Researcher: The target is a Bro-N domain-containing protein from Poribacteria bacterium, possibly just one domain of it. The site combines a helical face with neighbouring strands and loops.

Target sequence: MQSFMRMQLLDFLSKLNVTLRSHDGEWYAATAPIYNHLGVDKSHANRRMRKYGNLSVNIKNKRFIRLEYIPWHLANLYGHHTLPDETQQRIADLLNHWGIPVPQLQGVFDKRNT

Starting nanobody: QVQLVESGGGLAKPGGSLRLSCVATGTILSIYLMGWYRQAPGKDRELVAEITSDGSTKYADSVKGRFTISRDDAKNAVYLQMSDLKSEDTAVYYCNIIAEMTDPSDTYYRIYWGQGTRVTVSS

This is the structural model for those sequences.
Amino acid sequence: MQSFMRMQLLDFLSKLNVTLRSHDGEWYAATAPIYNHLGVDKSHANRRMRKYGNLSVNIKNKRFIRLEYIPWHLANLYGHHTLPDETQQRIADLLNHWGIPVPQLQGVFDKRNT
Amino acid sequence: QVQLVESGGGLAKPGGSLRLSCVATGTILSIYLMGWYRQAPGKDRELVAEITSDGSTKYADSVKGRFTISRDDAKNAVYLQMSDLKSEDTAVYYCNIIAEMTDPSDTYYRIYWGQGTRVTVSS
């Protein structure tokens, strides 16, 4: 993870009071506060995350994602047709702030469900 | 309730020195990582220096050889000794920690930021 992106991610997680855990030498963040902040449906987002393998763990009935995969996971959610436009804009704004360019919402949609 | 109290900022001349301090108060088990970040007007916040519990340090290239980070775990404190100050060092400096927390059934980590201390270097 790039130093600039790491700092921006830590600032974001701190402002949301996200709980962190250390597990097997890796850092994990609770997913629910992130989803709540963005307006992302928890069940949908967690299902997509599990589809791609070892990105997350379940600890005491709460889902935790590896810190390094948070930007990738949010980029994977971007453009999904079940997300409200407002949520997609929030994700795009956040990723742009982290230095991850994303297309304008109205001109591009993610085709992963097709 | 964890609070970070920063001090030691102020006005300095080029070539001068300042020593920043940050003390964590409240209920914490330990501190894994302590660091200093800075934000100049109109710029993004950037890492200046960080120190882990094993004493390992990391510095931004722009401050290597001029700034020294240190920690005092007995006081839950982190320090930044700033020497050979330059005008580009003018910024608000923020303390950051990753703290180990505990409750009756679990141990977890939280990230805390200080409110910042202003450093101005002007000729």

Modeller: All structures and shifts in binding here are computed, with no measurement to confirm them. Numbering runs sequentially along each chain, without an antibody scheme.

The binder's CDR3 loop runs along target residues Asn17 to Arg21 and reaches Lys60. Its framework meets the target helix at Phe4, Met7 and Asp11.

Researcher: Would you expect the binder changes Tyr32→Asn, Pro104→Gly, Tyr109→Phe and Ile111→Val to destabilise the complex?

Modeller: No, it is predicted to be stabilised, and this becomes the working design. Asn32 in CDR1 still rests against target Trp27. Phe109 sheds a hydroxyl but keeps its backbone hydrogen bond to target Leu20 and its packing against Leu20 and Trp27. The smaller Val111 loses target Leu13 while retaining Leu10, Ser14 and Leu20. Position 104 makes no lasting contact, and binder Ser105 loses its backbone bond to target Lys60. These contacts don't explain the gain.

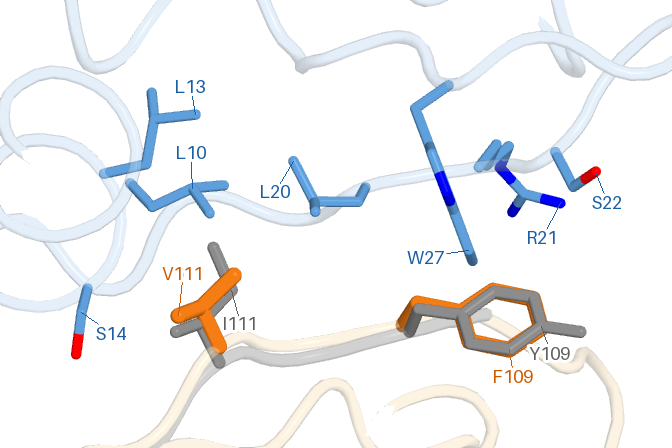
Tyr109→Phe and Ile111→Val near target Leu10, Leu20 and Trp27, with old side chains gray, new ones orange and target residues blue. Throughout, dashed lines are the polar contacts of just the one model drawn; the text goes by what most predictions agree on, which may be fewer bonds.

Researcher: Can Asn32→Asp, Asp106→Tyr, Tyr108→Phe and Phe109→Ala be regarded as beneficial?

Modeller: No, they are predicted to be highly detrimental, leaving no reliable placement. Tyrosine cannot reproduce Asp106's salt bridges to target Arg21 and Lys60, and alanine lacks the ring that covers Trp27. Either loss could matter.

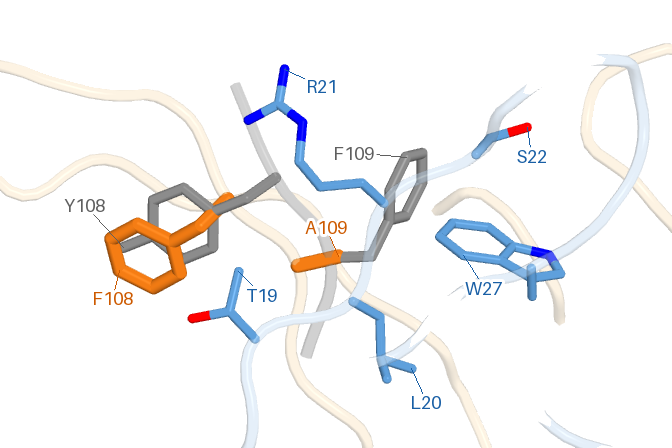
Phe109→Ala and Tyr108→Phe beside target Thr19, Leu20 and Trp27.

Researcher: Does the Asn96→Gln, Asp106→Ala variant hold the target more tightly?

Modeller: Seemingly not; its modelled grip loosens greatly and its position becomes uncertain. Asn96, at the base of CDR3, only grazes target Leu10, so losing Asp106's charge is the more obvious suspect.

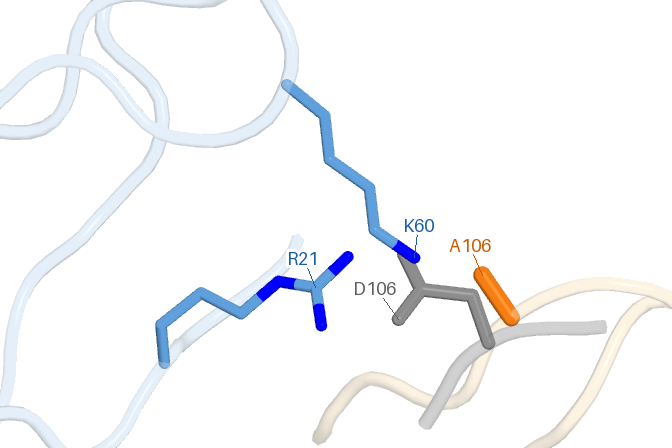
Asp106→Ala with target Arg21 and Lys60.

Researcher: Would Asp106→Trp and Tyr112→His leave binding unaffected?

Modeller: No, predicted binding drops steeply, with no dependable arrangement. Tyr112 merely brushes target Ser14, whereas tryptophan puts a bulky neutral ring where an acid paired with positive side chains.

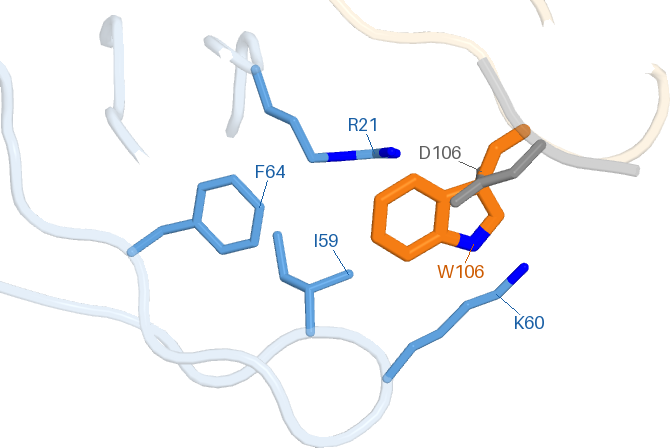
Asp106→Trp near target Arg21, Ile59, Lys60 and Phe64.

Researcher: Does binding survive Asn32→Val and Thr107→Ile intact?

Modeller: No, it is predicted to weaken greatly, and the docking is unresolved. Asn32 touches target Trp27, while Thr107 bonds to target Arg21 through its backbone, which isoleucine also has. Both replacements are nonpolar, but the contacts don't identify a cause.

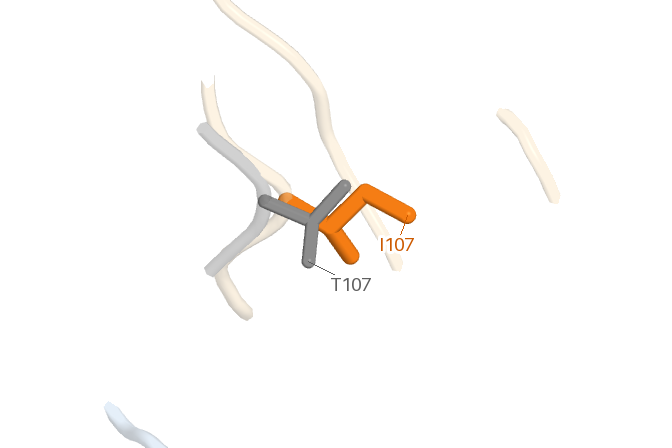
Thr107→Ile, with no target residue close enough to draw.

Researcher: How do Asn32→Tyr, Leu33→Thr, Lys58→Asn and Ser105→Asp alter recognition?

Modeller: Predicted recognition worsens, and the placement is doubtful. Tyr32 restores the starting residue beside target Trp27. The other positions, in CDR1, CDR2 and CDR3, have no stable target contact, so the cause is unclear.

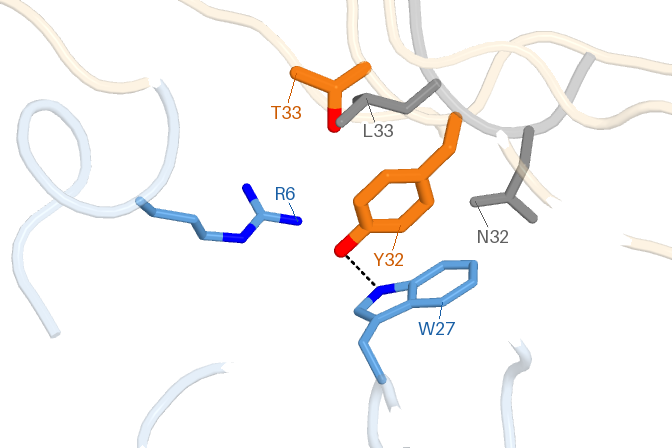
Asn32→Tyr and Leu33→Thr near target Arg6 and Trp27.

Researcher: Would you expect Asn32→Tyr with Phe109→Ile to destabilise the complex?

Modeller: Yes, the prediction is severe destabilisation, without a credible binding geometry. Both positions touch target Trp27. Branched isoleucine may cover that flat surface less well than an aromatic ring does.

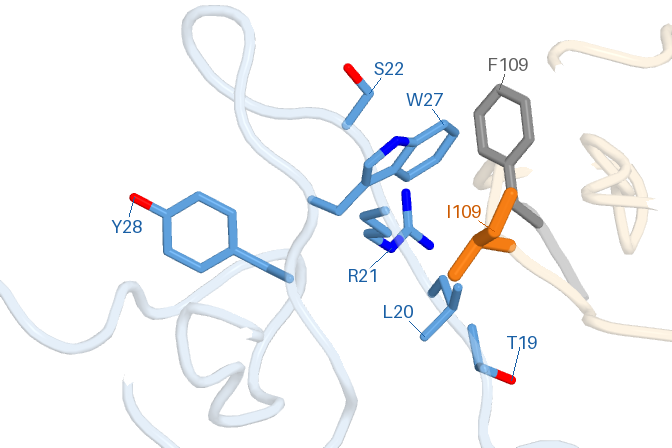
Phe109→Ile laid onto the earlier design's pose, near target Leu20 and Trp27.

Researcher: Are Tyr108→Phe and Val111→Leu beneficial?

Modeller: No, they are computed to be very harmful, and no convincing complex emerges. Position 108, against target Thr19, loses only a hydroxyl. Leucine is longer than valine and branches differently, so it might fit poorly among target Leu10, Ser14 and Leu20.

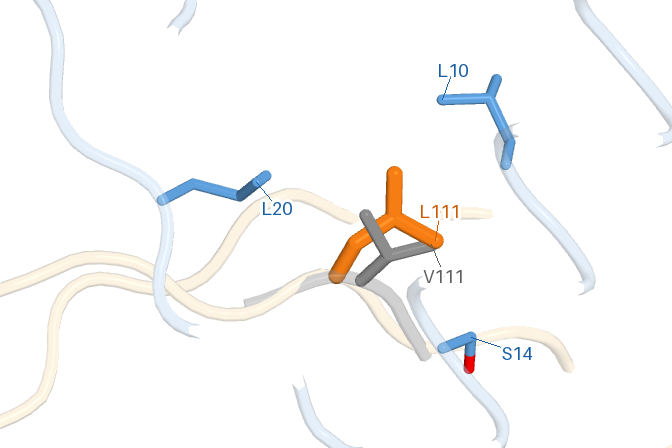
Val111→Leu among target Leu10, Ser14 and Leu20.

Researcher: Do Ser105→Glu, Phe109→Thr, Arg110→Pro and Val111→Ile tighten the hold?

Modeller: Seemingly not; the predicted hold is far looser and the orientation uncertain. Arg110 hydrogen-bonds to target Asn17 and Thr19. Proline has no donor to do that and constrains the backbone, while threonine removes the neighbouring ring.

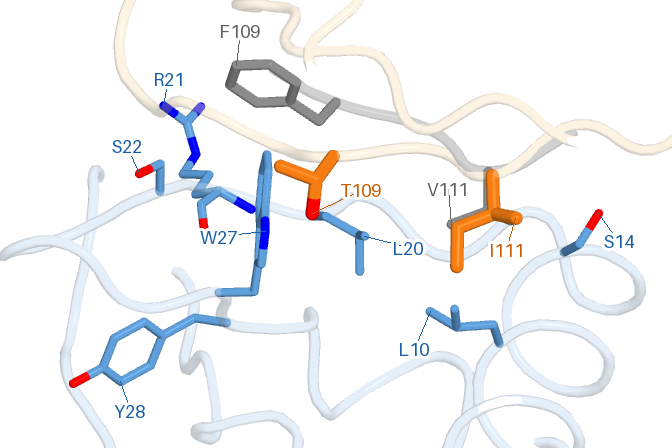
Phe109→Thr and Val111→Ile laid onto the earlier design's pose, near target Leu10, Leu20 and Trp27.

Researcher: Would Ile98→Val, Tyr108→Leu, Phe109→Ile and Arg110→Ile leave binding unaffected?

Modeller: No, expected binding falls sharply, with no trustworthy placement. These changes shorten Ile98 beside target Trp27 and remove CDR3 rings along with Arg110's polar tip. Greasy side chains alone may not suit this partly polar stretch.

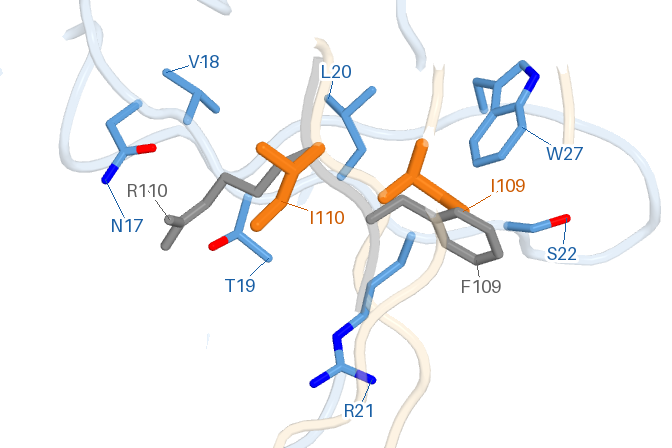
Phe109→Ile and Arg110→Ile laid onto the earlier design's pose, along target Asn17 to Ser22 and Trp27.

Researcher: Does binding survive Asn96→Asp and Phe109→Lys?

Modeller: No, it is modelled as much weaker, with the docking undetermined. Both introduce charge near hydrophobic target residues: Leu10 for position 96, Leu20 and Trp27 for 109. Burying those charges would probably be costly.

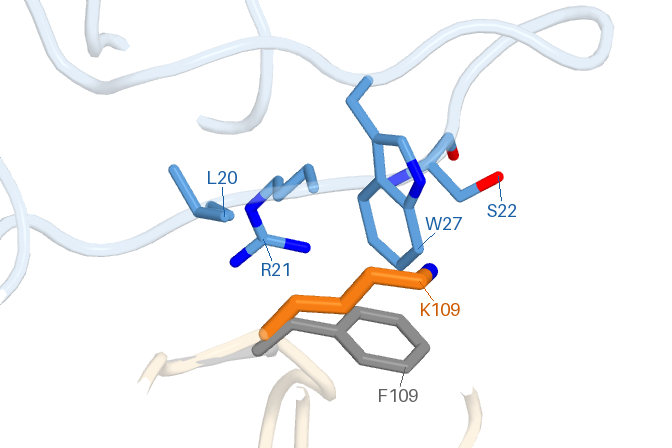
Phe109→Lys near target Leu20 and Trp27.

Researcher: How do Asp106→Val and Arg110→Lys alter recognition?

Modeller: Predicted recognition worsens greatly, and no clear binding mode remains. Valine cannot form the salt bridges. Lysine keeps the charge but lacks arginine's broad hydrogen-bonding group, which may be needed to span target Asn17 and Thr19.

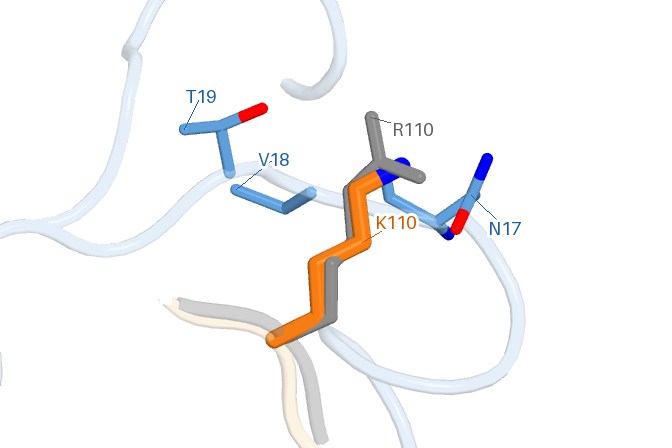
Arg110→Lys beside target Asn17, Val18 and Thr19.

Researcher: Would Thr107→Ala and Phe109→Trp destabilise the complex?

Modeller: Yes, heavily in the prediction, which offers no secure placement. Tryptophan is aromatic but may be too large beside target Leu20 and Trp27. Alternatively, losing threonine could reshape the loop near target Arg21.

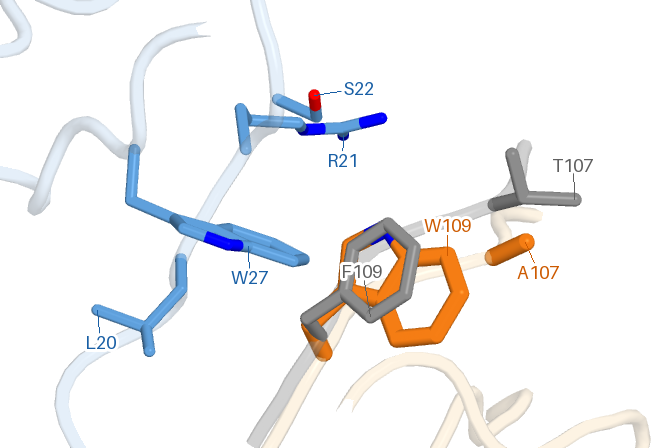
Phe109→Trp and Thr107→Ala near target Leu20, Arg21 and Trp27.

Researcher: Can Asp106→Asn and Val111→Ile be regarded as beneficial?

Modeller: No, they are predicted to be detrimental. Neutral Asn106 hydrogen-bonds to target Lys60, but the salt bridges to Arg21 and Lys60 vanish. Ile111 regains target Leu13, evidently without compensating. Since asparagine resembles aspartate in shape, this suggests that the charge matters.

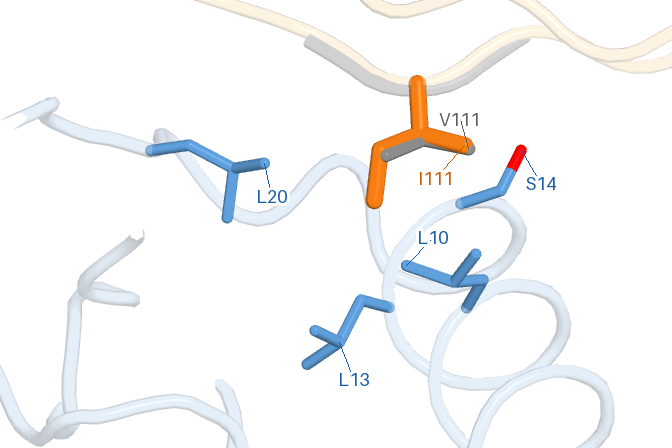
Val111→Ile among target Leu10, Leu13, Ser14 and Leu20.

Researcher: Does the Asp106→Asn, Thr107→Ser variant hold more tightly?

Modeller: Seemingly not; the computed grip is far weaker and the pose unreliable. The acid is gone again. The steeper fall hints that Thr107's branching helps position its backbone toward target Arg21, though the previous design also differs at 111.

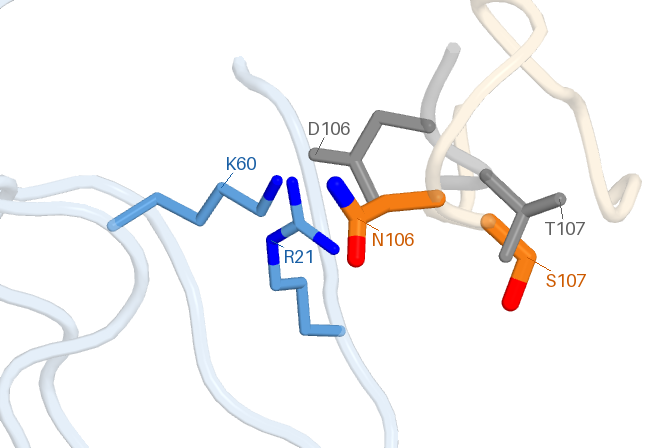
Asp106→Asn and Thr107→Ser with target Arg21 and Lys60.

Researcher: Would Leu33→Thr and Tyr108→Phe leave binding unaffected?

Modeller: No, predicted binding rises, and this replaces the working design. Phe108 still lies against target Thr19, position 33 remains without steady contact, and binder Arg110 loses its hydrogen bond to Thr19. The contacts don't account for the improvement. Still, Phe108 is tolerated here, which points toward Leu111 as the problem in their earlier pairing.

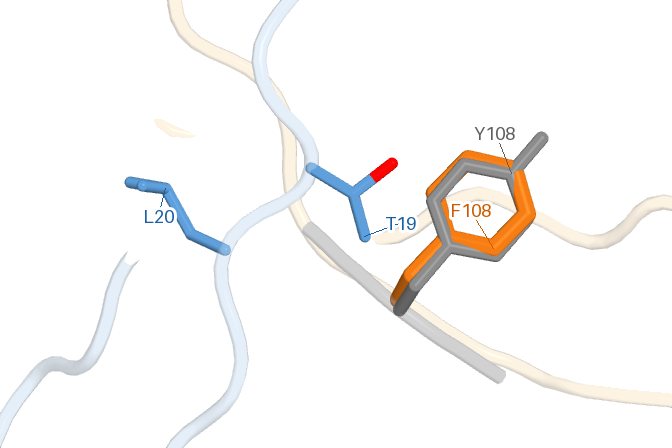
Tyr108→Phe beside target Thr19 and Leu20.

Researcher: Does binding survive Met34→Ala and Thr102→Arg intact?

Modeller: Yes, predicted binding improves greatly, and both changes are kept. Neither position, in CDR1 and CDR3 respectively, holds a target contact before or after. Binder Arg110, however, gains hydrogen bonds to target Asn17 and Thr19. An indirect adjustment of the loops is plausible, but neither change can be credited alone.

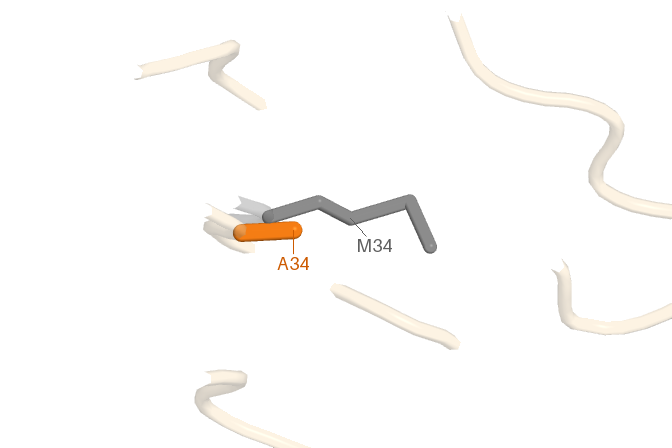
Met34→Ala, with no target residue close enough to draw.

Researcher: Which design is best overall?

Modeller: That last one, which has a confidently modelled interface and is predicted to bind far better than the start. It carries Tyr32→Asn, Leu33→Thr, Met34→Ala, Thr102→Arg, Pro104→Gly, Tyr108→Phe, Tyr109→Phe and Ile111→Val.

Final sequence: QVQLVESGGGLAKPGGSLRLSCVATGTILSINTAGWYRQAPGKDRELVAEITSDGSTKYADSVKGRFTISRDDAKNAVYLQMSDLKSEDTAVYYCNIIAEMRDGSDTFFRVYWGQGTRVTVSS

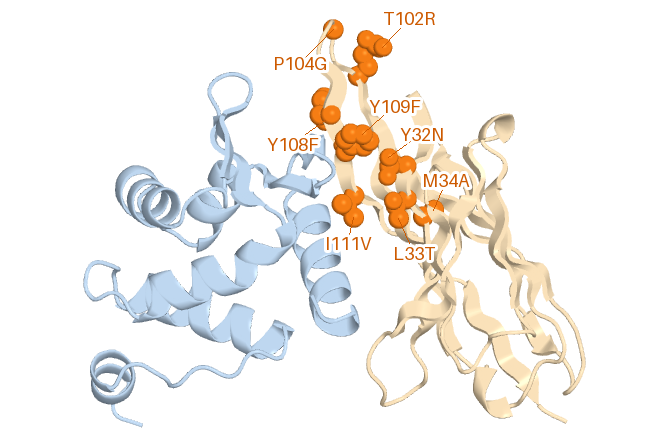
The final complex, with the target pale blue, the binder pale orange and side chains that differ from the start as orange spheres.

Researcher: What does this target want from a binder?

Modeller: The predictions favor a CDR3 that bonds through its backbone to target Ser14, Leu20 and Arg21, with closely fitted side chains. On the binder, that means acidic Asp106 facing Arg21 and Lys60, Thr107 beside it, and a ring at 108 against Thr19. It also means phenylalanine at 109 against Leu20 and Trp27, Arg110 bonding to Asn17 and Thr19, and compact Val111 by Leu10.

Binder Asn32 and Ile98 add contact with Trp27, while framework Tyr37, Asp44, Arg45 and Trp113 cover the target helix.

The predictions disfavor designs that neutralise 106, replace Thr107 or Arg110, put leucine at 111, or make 109 nonaromatic or bulkier. Every design combines changes, so these preferences are inferences, and the recurring ones at 106 and 109 are the best supported.